User: Which surface of the target does this minibinder cover? The target is a Bet v I/Major latex protein domain-containing protein from Bacillota.

Target sequence: MINSNNTTLLNVKLNSTEKKITNIEHVNCIMSVSYRIKDDKVMLWFQTSCKEGNNVIFEMECEYKCSIEEYDDEKEKIMNLVSNVSPKVEELVALFTSQMLVDA

Starting binder: SRKRKRRARGKAVELEGAESPEELAALLAAAIDELEYEVDEDDEGEAPVVFQIVFNPGDPGKKRASAVALEEIEDD

Folding the sequences together gives this model.
């Protein structure tokens, strides 16, 4: 059983281009996720780039450490972790984009 | 620190429609099953696969997911 309490945000790096978002519905974000397994822990590394049209608004990197108690298949474990942690990264993106709107 | 240069191997698999963690996991599993890659069990280093999730922060319920196998490029 995967427990969200076993997930720790280790670091976040944000690089803003100082551009403002004019229409949130036109923002497209790409989150690239890679992982490493070390000492029965999974390290997840998220790199997110958010653009409005061709204008980069910001890029964000964040890293999580995840402890897994039990699993049968490494692929299944990794996919479940990514699917459970990526919403947390989306929350950070939503928070940052809300503060980068033209009228914010 | 910033490190190894790695590039995508073969064609990325792109799937749509995840609105929940369970659906996203299923999309990622399907994308990985479409890739052929080898796992080095003794290597505690970097994974051979990168997942990409594409979303709009104003409408997070619609996501697209893909997986790409990576191979190392020699630096020296």
């Amino acid at each position: 059983m995967i427990n969200s309490n076993n997930t720790t945000l280790l670091n976040v790096k944000l690089n803003s281009t100082e551009k403002k978002i004019t229409n949130i519905e036109h923002v497209n974000c790409i989150m690239s996720v890679s992982y490493r397994i070390k000492d029965d822990k999974v390290m997840l590394w998220f790199q997110t780039s958010c653009k409005e049209g061709n204008n980069v608004i910001f890029e964000m990197e964040c890293e999580y450490k995840c402890s897994i108690e039990e699993y049968d298949d490494e692929k299944e474990k990794i996919m479940n972790l990514v699917s459970n942690v990526s919403p947390k990264v989306e929350e950070l993106v939503a928070l940052f984009t809300s503060q980068m709107l033209v009228d914010a | 620190s910033r490190k190894r240069k790695r590039r995508a191997r073969g064609k990325a698999v792109e799937l749509e429609g995840a609105e929940s963690p369970e659906e996203l996991a299923a999309l990622l599993a399907a994308a990985i099953d479409e890739l052929e890659y080898e796992v080095d069990e003794d290597d505690e280093g970097e994974a051979p696969v990168v997942f990409q999730i594409v979303f709009n922060p104003g409408d997070p319920g619609k996501k697209r997911a893909s997986a790409v196998a990576l191979e190392e490029i020699e630096d020296d």

Expert: It covers a strand edge and the helical surface beside it. The binder's third strand pairs with the target strand around Cys29 to Val33, while its first helix rests on target Lys75, Met79 and Ser83. The structures, and every gain, loss or unchanged result, are computed estimates rather than measurements.

User: What does I32E/Q52H do?

Expert: Binder Ile32, in the first helix, lies against target Lys75 and Met79, and Gln52, in the pairing strand, hydrogen-bonds to target Ser32. Predicted affinity is far higher, making this the best design so far. Both replacements keep those contacts, and Glu32 adds a salt bridge to Lys75. That charge pair is the likely reason, though His52 may contribute.

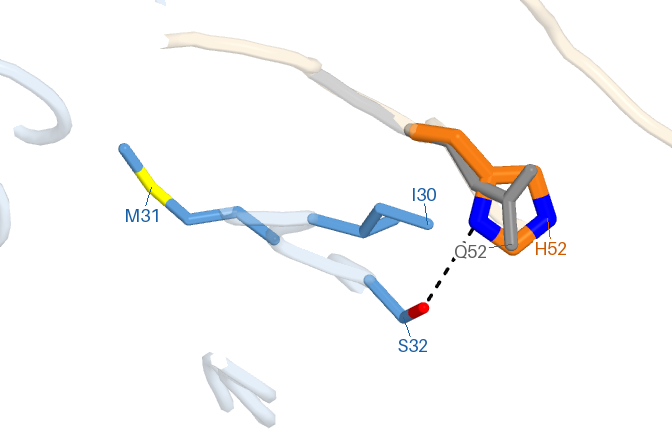
Q52H is shown near target Met31 and Ser32, with the old side chain gray, the new one orange and target residues blue. The close-ups each come from a single predicted structure, whose polar contacts are dashed; the discussion ignores those that don't recur across predictions.

User: And L24M/E32K on that design?

Expert: Binder Leu24, also in the helix, touches target Ser83, while Glu32 holds the salt bridge. This mutant is a far poorer predicted binder, with no reliable placement on the target. Lysine facing target Lys75 probably turns attraction into repulsion.

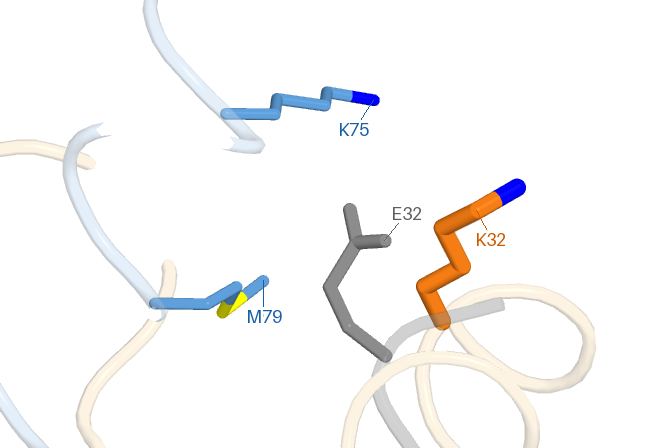
E32K is overlaid on the earlier pose beside target Lys75 and Met79.

User: What about Y37K/G45R?

Expert: Binder loop residues Tyr37 and Gly45 graze target Lys75 and Arg36, respectively. Predicted affinity is much lower, and the binding arrangement is uncertain. Each edit brings positive charge near a positive target residue, so repulsion is plausible.

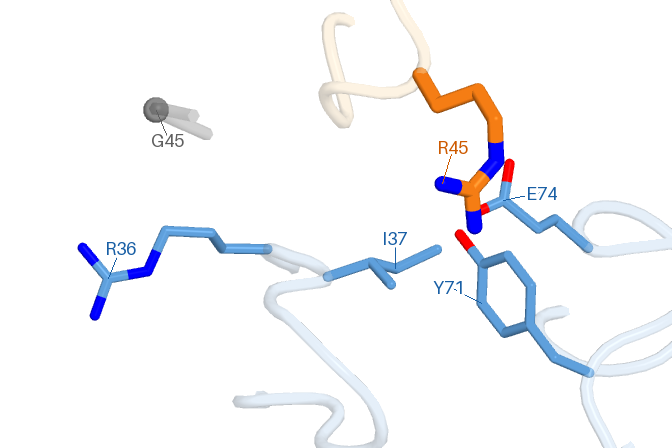
G45R is overlaid on the earlier pose near target Arg36, Ile37 and Glu74.

User: How does R2F/N56M fare?

Expert: Binder Arg2 has no lasting target contact, but loop residue Asn56 hydrogen-bonds to the backbone of target Ile24, Glu25 and Val27. The result is a far poorer predicted binder. Phe2 finds no partner, and Met56 only brushes the target. Methionine lacks asparagine's hydrogen-bonding amide, which likely explains the loss.

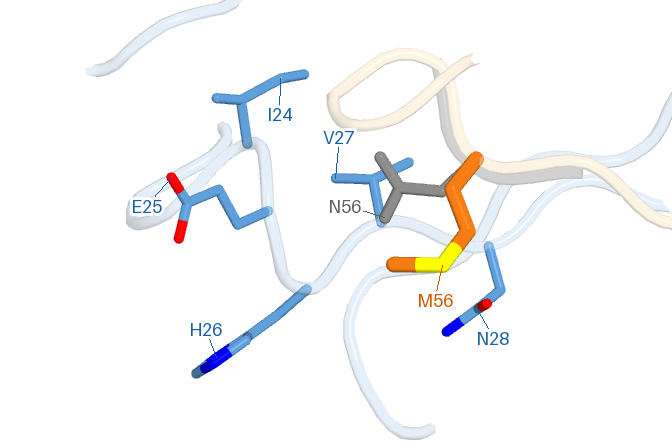
N56M is shown beside target residues Ile24 through Asn28.

User: What happens with G45Y/E46M/K63N?

Expert: Binder Gly45 and Glu46 skim the region around target Arg36, and Lys63, in the fourth strand, forms a salt bridge with target Glu90. Predicted affinity is far lower, and no dependable complex emerges. Neutral asparagine gives up the charge pair, though the bulkier loop could also hurt.

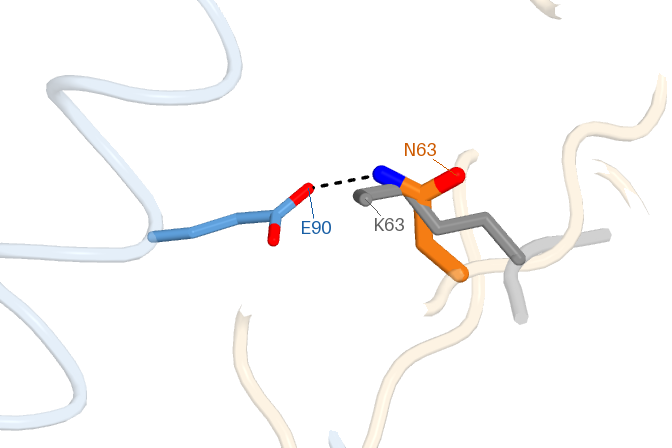
K63N is shown with target Glu90.

User: And L24M/A47R?

Expert: Binder Leu24 meets target Ser83, and loop residue Ala47 rests on target Tyr35, sharing a backbone hydrogen bond. Predicted affinity is lower. Met24 keeps its contact, while Arg47 still touches Tyr35 and gains a salt bridge to target Glu74. However, that backbone bond and binder Val49's contact with Tyr35 disappear, which may outweigh the gains.

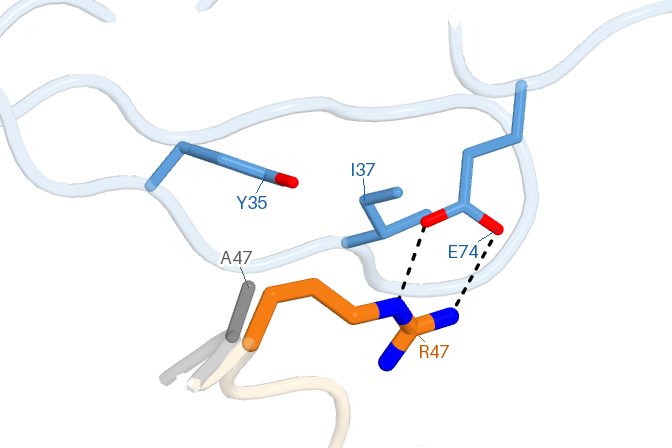
A47R is shown among target Tyr35, Ile37 and Glu74.

User: What does F51L/I53L give?

Expert: Binder Phe51 and Ile53 pair their backbones with target Val33 and Met31, and the phenyl ring sits against target Tyr35 and Met79. The mutant is a much poorer predicted binder and cannot be placed with confidence. Leucine is still hydrophobic, so shape probably matters: the flat ring, isoleucine's strand-favoring branch, or both.

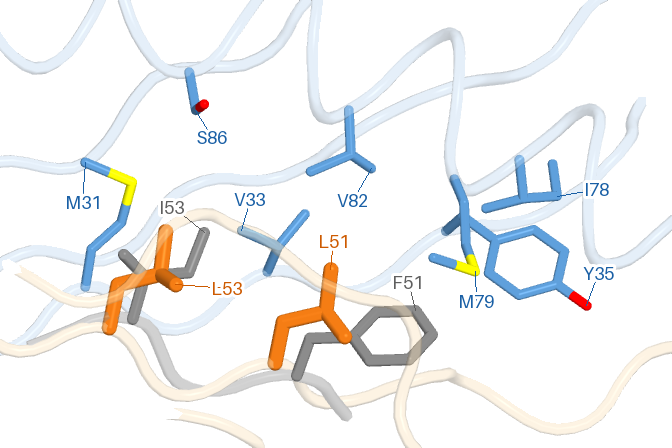
F51L/I53L is shown with target Met31, Val33, Tyr35 and Met79.

User: How about G45Q/E46I?

Expert: Binder Gly45 lightly touches target Arg36, and Glu46 skims target Ser34 through Arg36 and Trp45. Predicted affinity is far lower. Neither replacement holds a contact, and binder His52 loses its hydrogen bond to target Ser32. A changed loop shape may disturb the adjoining strand.

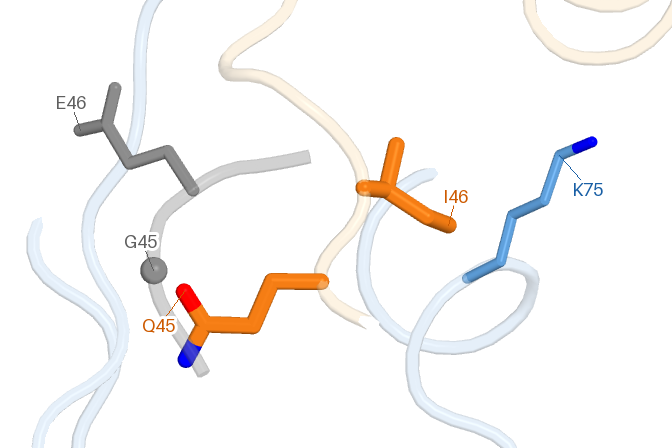
G45Q/E46I is shown with target Lys75, the old binder overlaid on the new pose.

User: And A47V/K63N?

Expert: Binder Ala47 bonds to the backbone of target Tyr35, and Lys63 pairs with target Glu90. This is a far poorer predicted binder, without a trustworthy pose. Asn63 again accompanies a loss, perhaps through weaker engagement of Glu90, but valine could also crowd Tyr35.

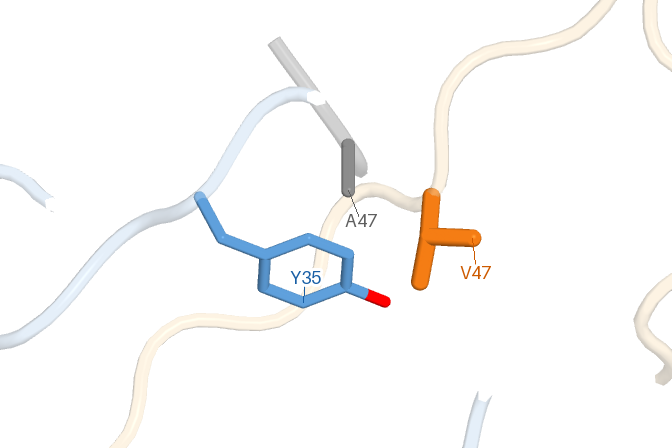
A47V is shown beside target Tyr35.

User: What about D43A/K63Y?

Expert: Binder loop residue Asp43 has no consistent contact, while Lys63 has its salt bridge to target Glu90. Predicted affinity is higher, and this becomes the best design so far. Tyr63 lies against Glu90 and hydrogen-bonds to it, the backbone of binder Gly61 bonds to it too, and Ala43 grazes target Ile37. These bonds may more than replace the charge pair, though neither edit is tested alone.

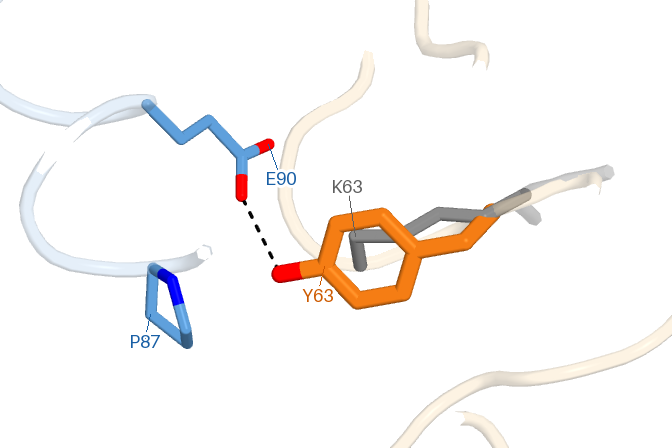
K63Y is shown with target Pro87 and Glu90.

User: What comes of F55Q/Y63M?

Expert: Binder Phe55, in the pairing strand, contacts target Cys29, Met31, Glu90 and Val93, and Tyr63 bonds to Glu90. Predicted affinity is much lower, with no clear docking arrangement. Methionine cannot supply tyrosine's hydroxyl, and flexible, polar glutamine may fit the strand site poorly.

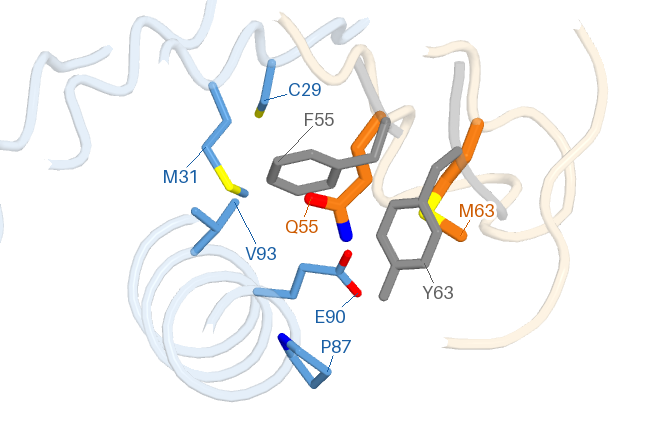
F55Q/Y63M is shown with target Cys29, Met31, Glu90 and Val93.

User: And L28S/G58F?

Expert: Binder Leu28, in the helix, leans on target Val82, and loop residue Gly58 just reaches target Ile24. The mutant is a far poorer predicted binder whose position is unresolved. Serine probably sacrifices hydrophobic packing, while phenylalanine may strain the loop.

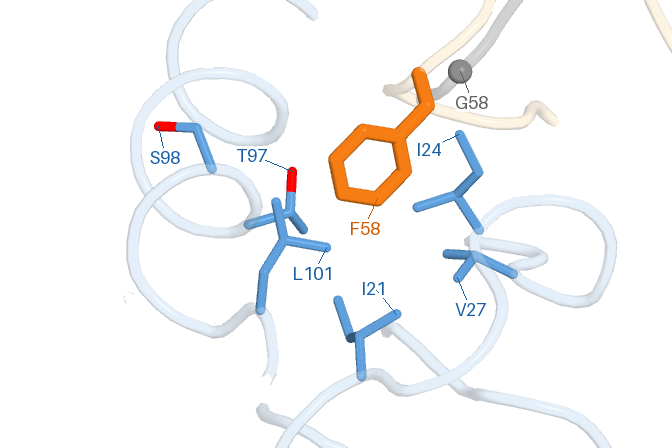
G58F is shown near target Ile24, Val27, Thr97 and Leu101.

User: How does G45S/P57R compare?

Expert: Binder Gly45 brushes target Arg36, and loop residue Pro57 nestles among target Ile24, Val27, Cys29, Val93 and Thr97. Predicted affinity is essentially unchanged, so the edits are not kept. Ser45 touches as lightly as glycine does. Arg57 covers much the same patch and hydrogen-bonds to Thr97 and the Val27 backbone, perhaps compensating for the lost ring.

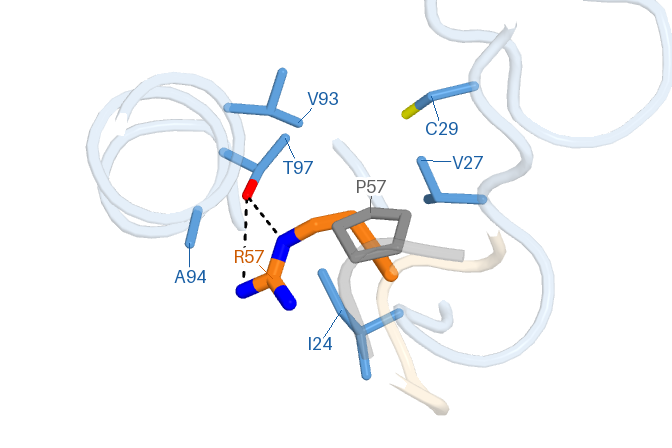
P57R is shown among target Ile24, Val27, Val93 and Thr97.

User: What about A25I/Y37F/F51H?

Expert: Binder Ala25, in the helix, touches target Met79, Tyr37 grazes target Lys75, and Phe51 contacts target Tyr35, Met79 and Val82. Predicted affinity is far lower, and the complex is poorly defined. Polar histidine likely suits that hydrophobic site badly, although the other edits could share the blame.

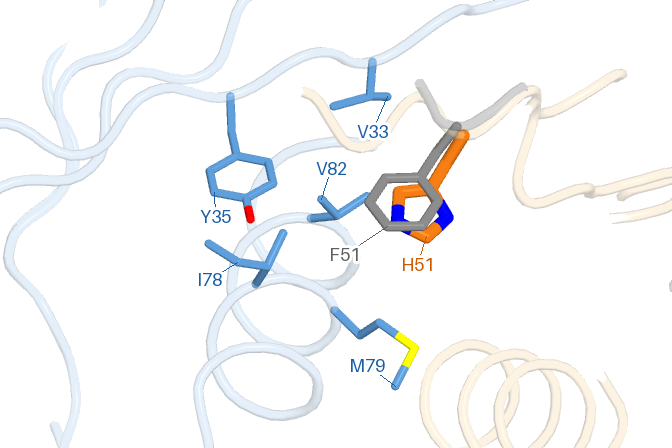
F51H is shown with target Tyr35, Met79 and Val82.

User: And G45D/Y63P?

Expert: Binder Gly45 sits at the fringe of target Arg36, and Tyr63 bonds to target Glu90. A much poorer predicted binder results, with no settled pose. Proline lacks both the hydroxyl and a backbone NH, so it may lose the Glu90 bond and distort the fourth strand.

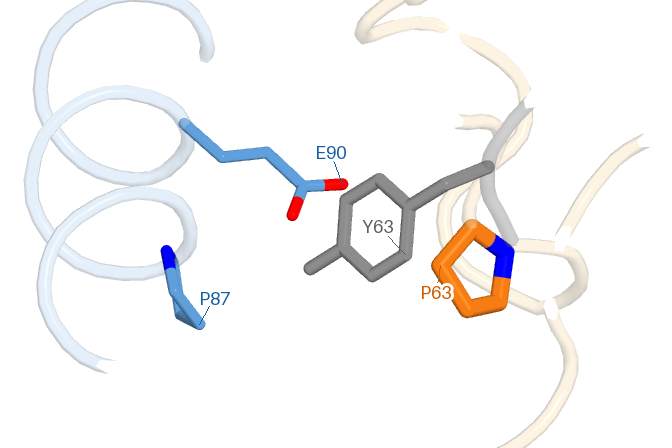
Y63P is overlaid on the earlier pose near target Pro87 and Glu90.

User: What does E32D/F55T/V68T do?

Expert: Binder Glu32 pairs with target Lys75, Phe55 touches target Cys29, Met31, Glu90 and Val93, and Val68, in the fourth strand, has no stable contact. This is a better predicted binder and becomes the best design so far. Asp32 keeps the salt bridge, and Thr68 remains uninvolved. Thr55 retains the backbone bond to Cys29 but packs only against Glu90, while binder Glu46 settles onto target Trp45. Threonine suits strands, but the contacts do not clearly explain the gain.

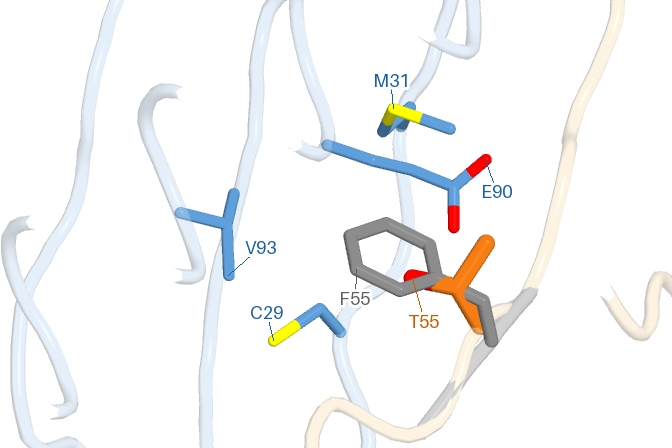
F55T is shown with target Cys29, Met31, Glu90 and Val93.

User: How about E44P/F51H?

Expert: Binder loop residue Glu44 makes a backbone hydrogen bond to target Arg36, and Phe51 rests on target Tyr35 and Met79. Predicted affinity is far lower, with no credible placement. This repeated loss with His51 suggests the site prefers a nonpolar ring, though proline may also bend the loop.

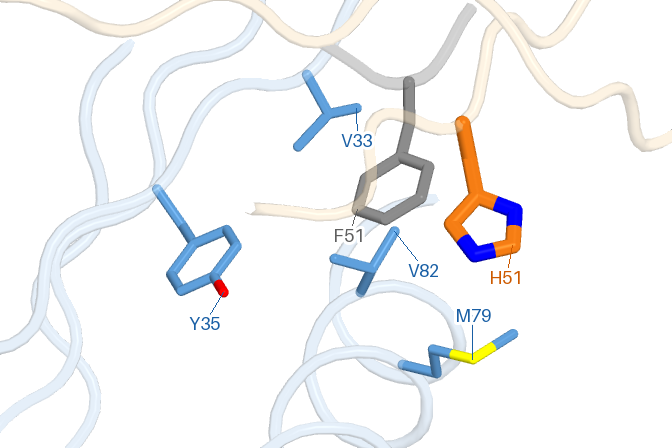
F51H is shown beside target Val33, Tyr35 and Met79.

User: And L28F/P57L?

Expert: Binder Leu28 contacts target Met79 and Val82, and Pro57 fills the patch around target Val27 and Val93. The mutant is a much poorer predicted binder, and its contacts cannot be assigned reliably. Phenylalanine may crowd the target helix, or branched leucine may fit where proline and arginine do less well than they.

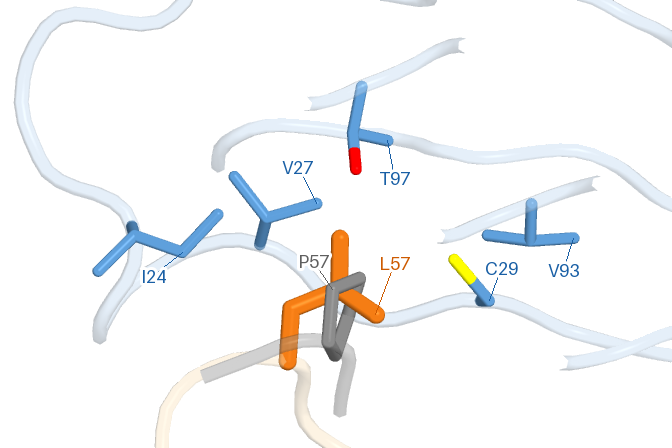
P57L is shown among target Ile24, Val27, Val93 and Thr97.

User: What happens with D32A/E46A/R64Q?

Expert: Binder Asp32 pairs with target Lys75, Glu46 lies on target Trp45, and Arg64, in the fourth strand, grazes target Asn28. Predicted affinity is lower. Ala32 touches Lys75 and makes a backbone hydrogen bond to it, Ala46 shifts to target Arg36, and Gln64 has no regular partner. The missing salt bridge is a plausible cause, though not an isolated one.

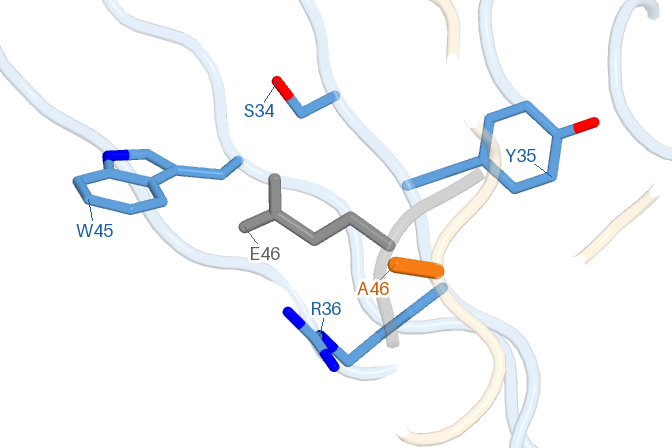
E46A is shown with target Ser34, Arg36 and Trp45.

User: Which design is best overall?

Expert: It is the one carrying I32D/D43A/Q52H/F55T/K63Y/V68T, a far better predicted binder than the start.

Its sequence: SRKRKRRARGKAVELEGAESPEELAALLAAADDELEYEVDEDAEGEAPVVFHIVTNPGDPGKYRASATALEEIEDD

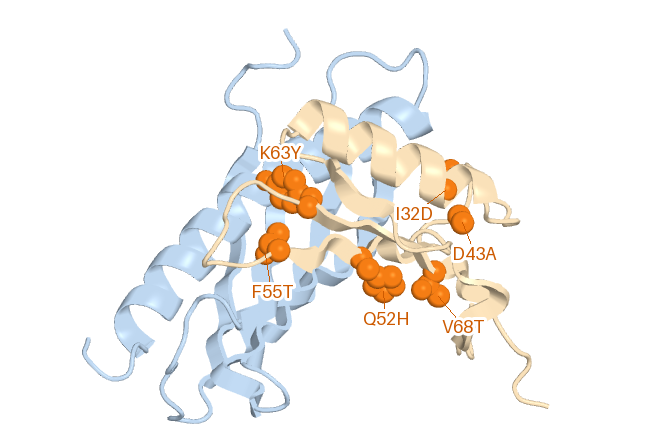
The final complex has the target in pale blue and the binder in pale orange, with side chains changed from the start as orange spheres.

User: What does this target want from a binder?

Expert: The predictions favor backbone pairing of binder positions 47, 51, 53 and 55 with target Tyr35, Val33, Met31 and Cys29. Side-chain preferences are inferences, because every mutant combines edits. The favored binder has an acid at 32 facing target Lys75, phenylalanine at 51 against target Tyr35 and Met79, and tyrosine at 63 bonding to target Glu90. It also keeps Leu28 and Ile53 for hydrophobic packing, small Ala47, and Asn56 for bonding to the target backbone. Position 55 accepts threonine or phenylalanine, and 57 accepts proline or arginine.

The predictions argue against positive charge facing target Lys75, histidine or leucine at binder position 51, and methionine at 56. They also disfavor asparagine, methionine or proline at 63, and residues larger than serine at 45.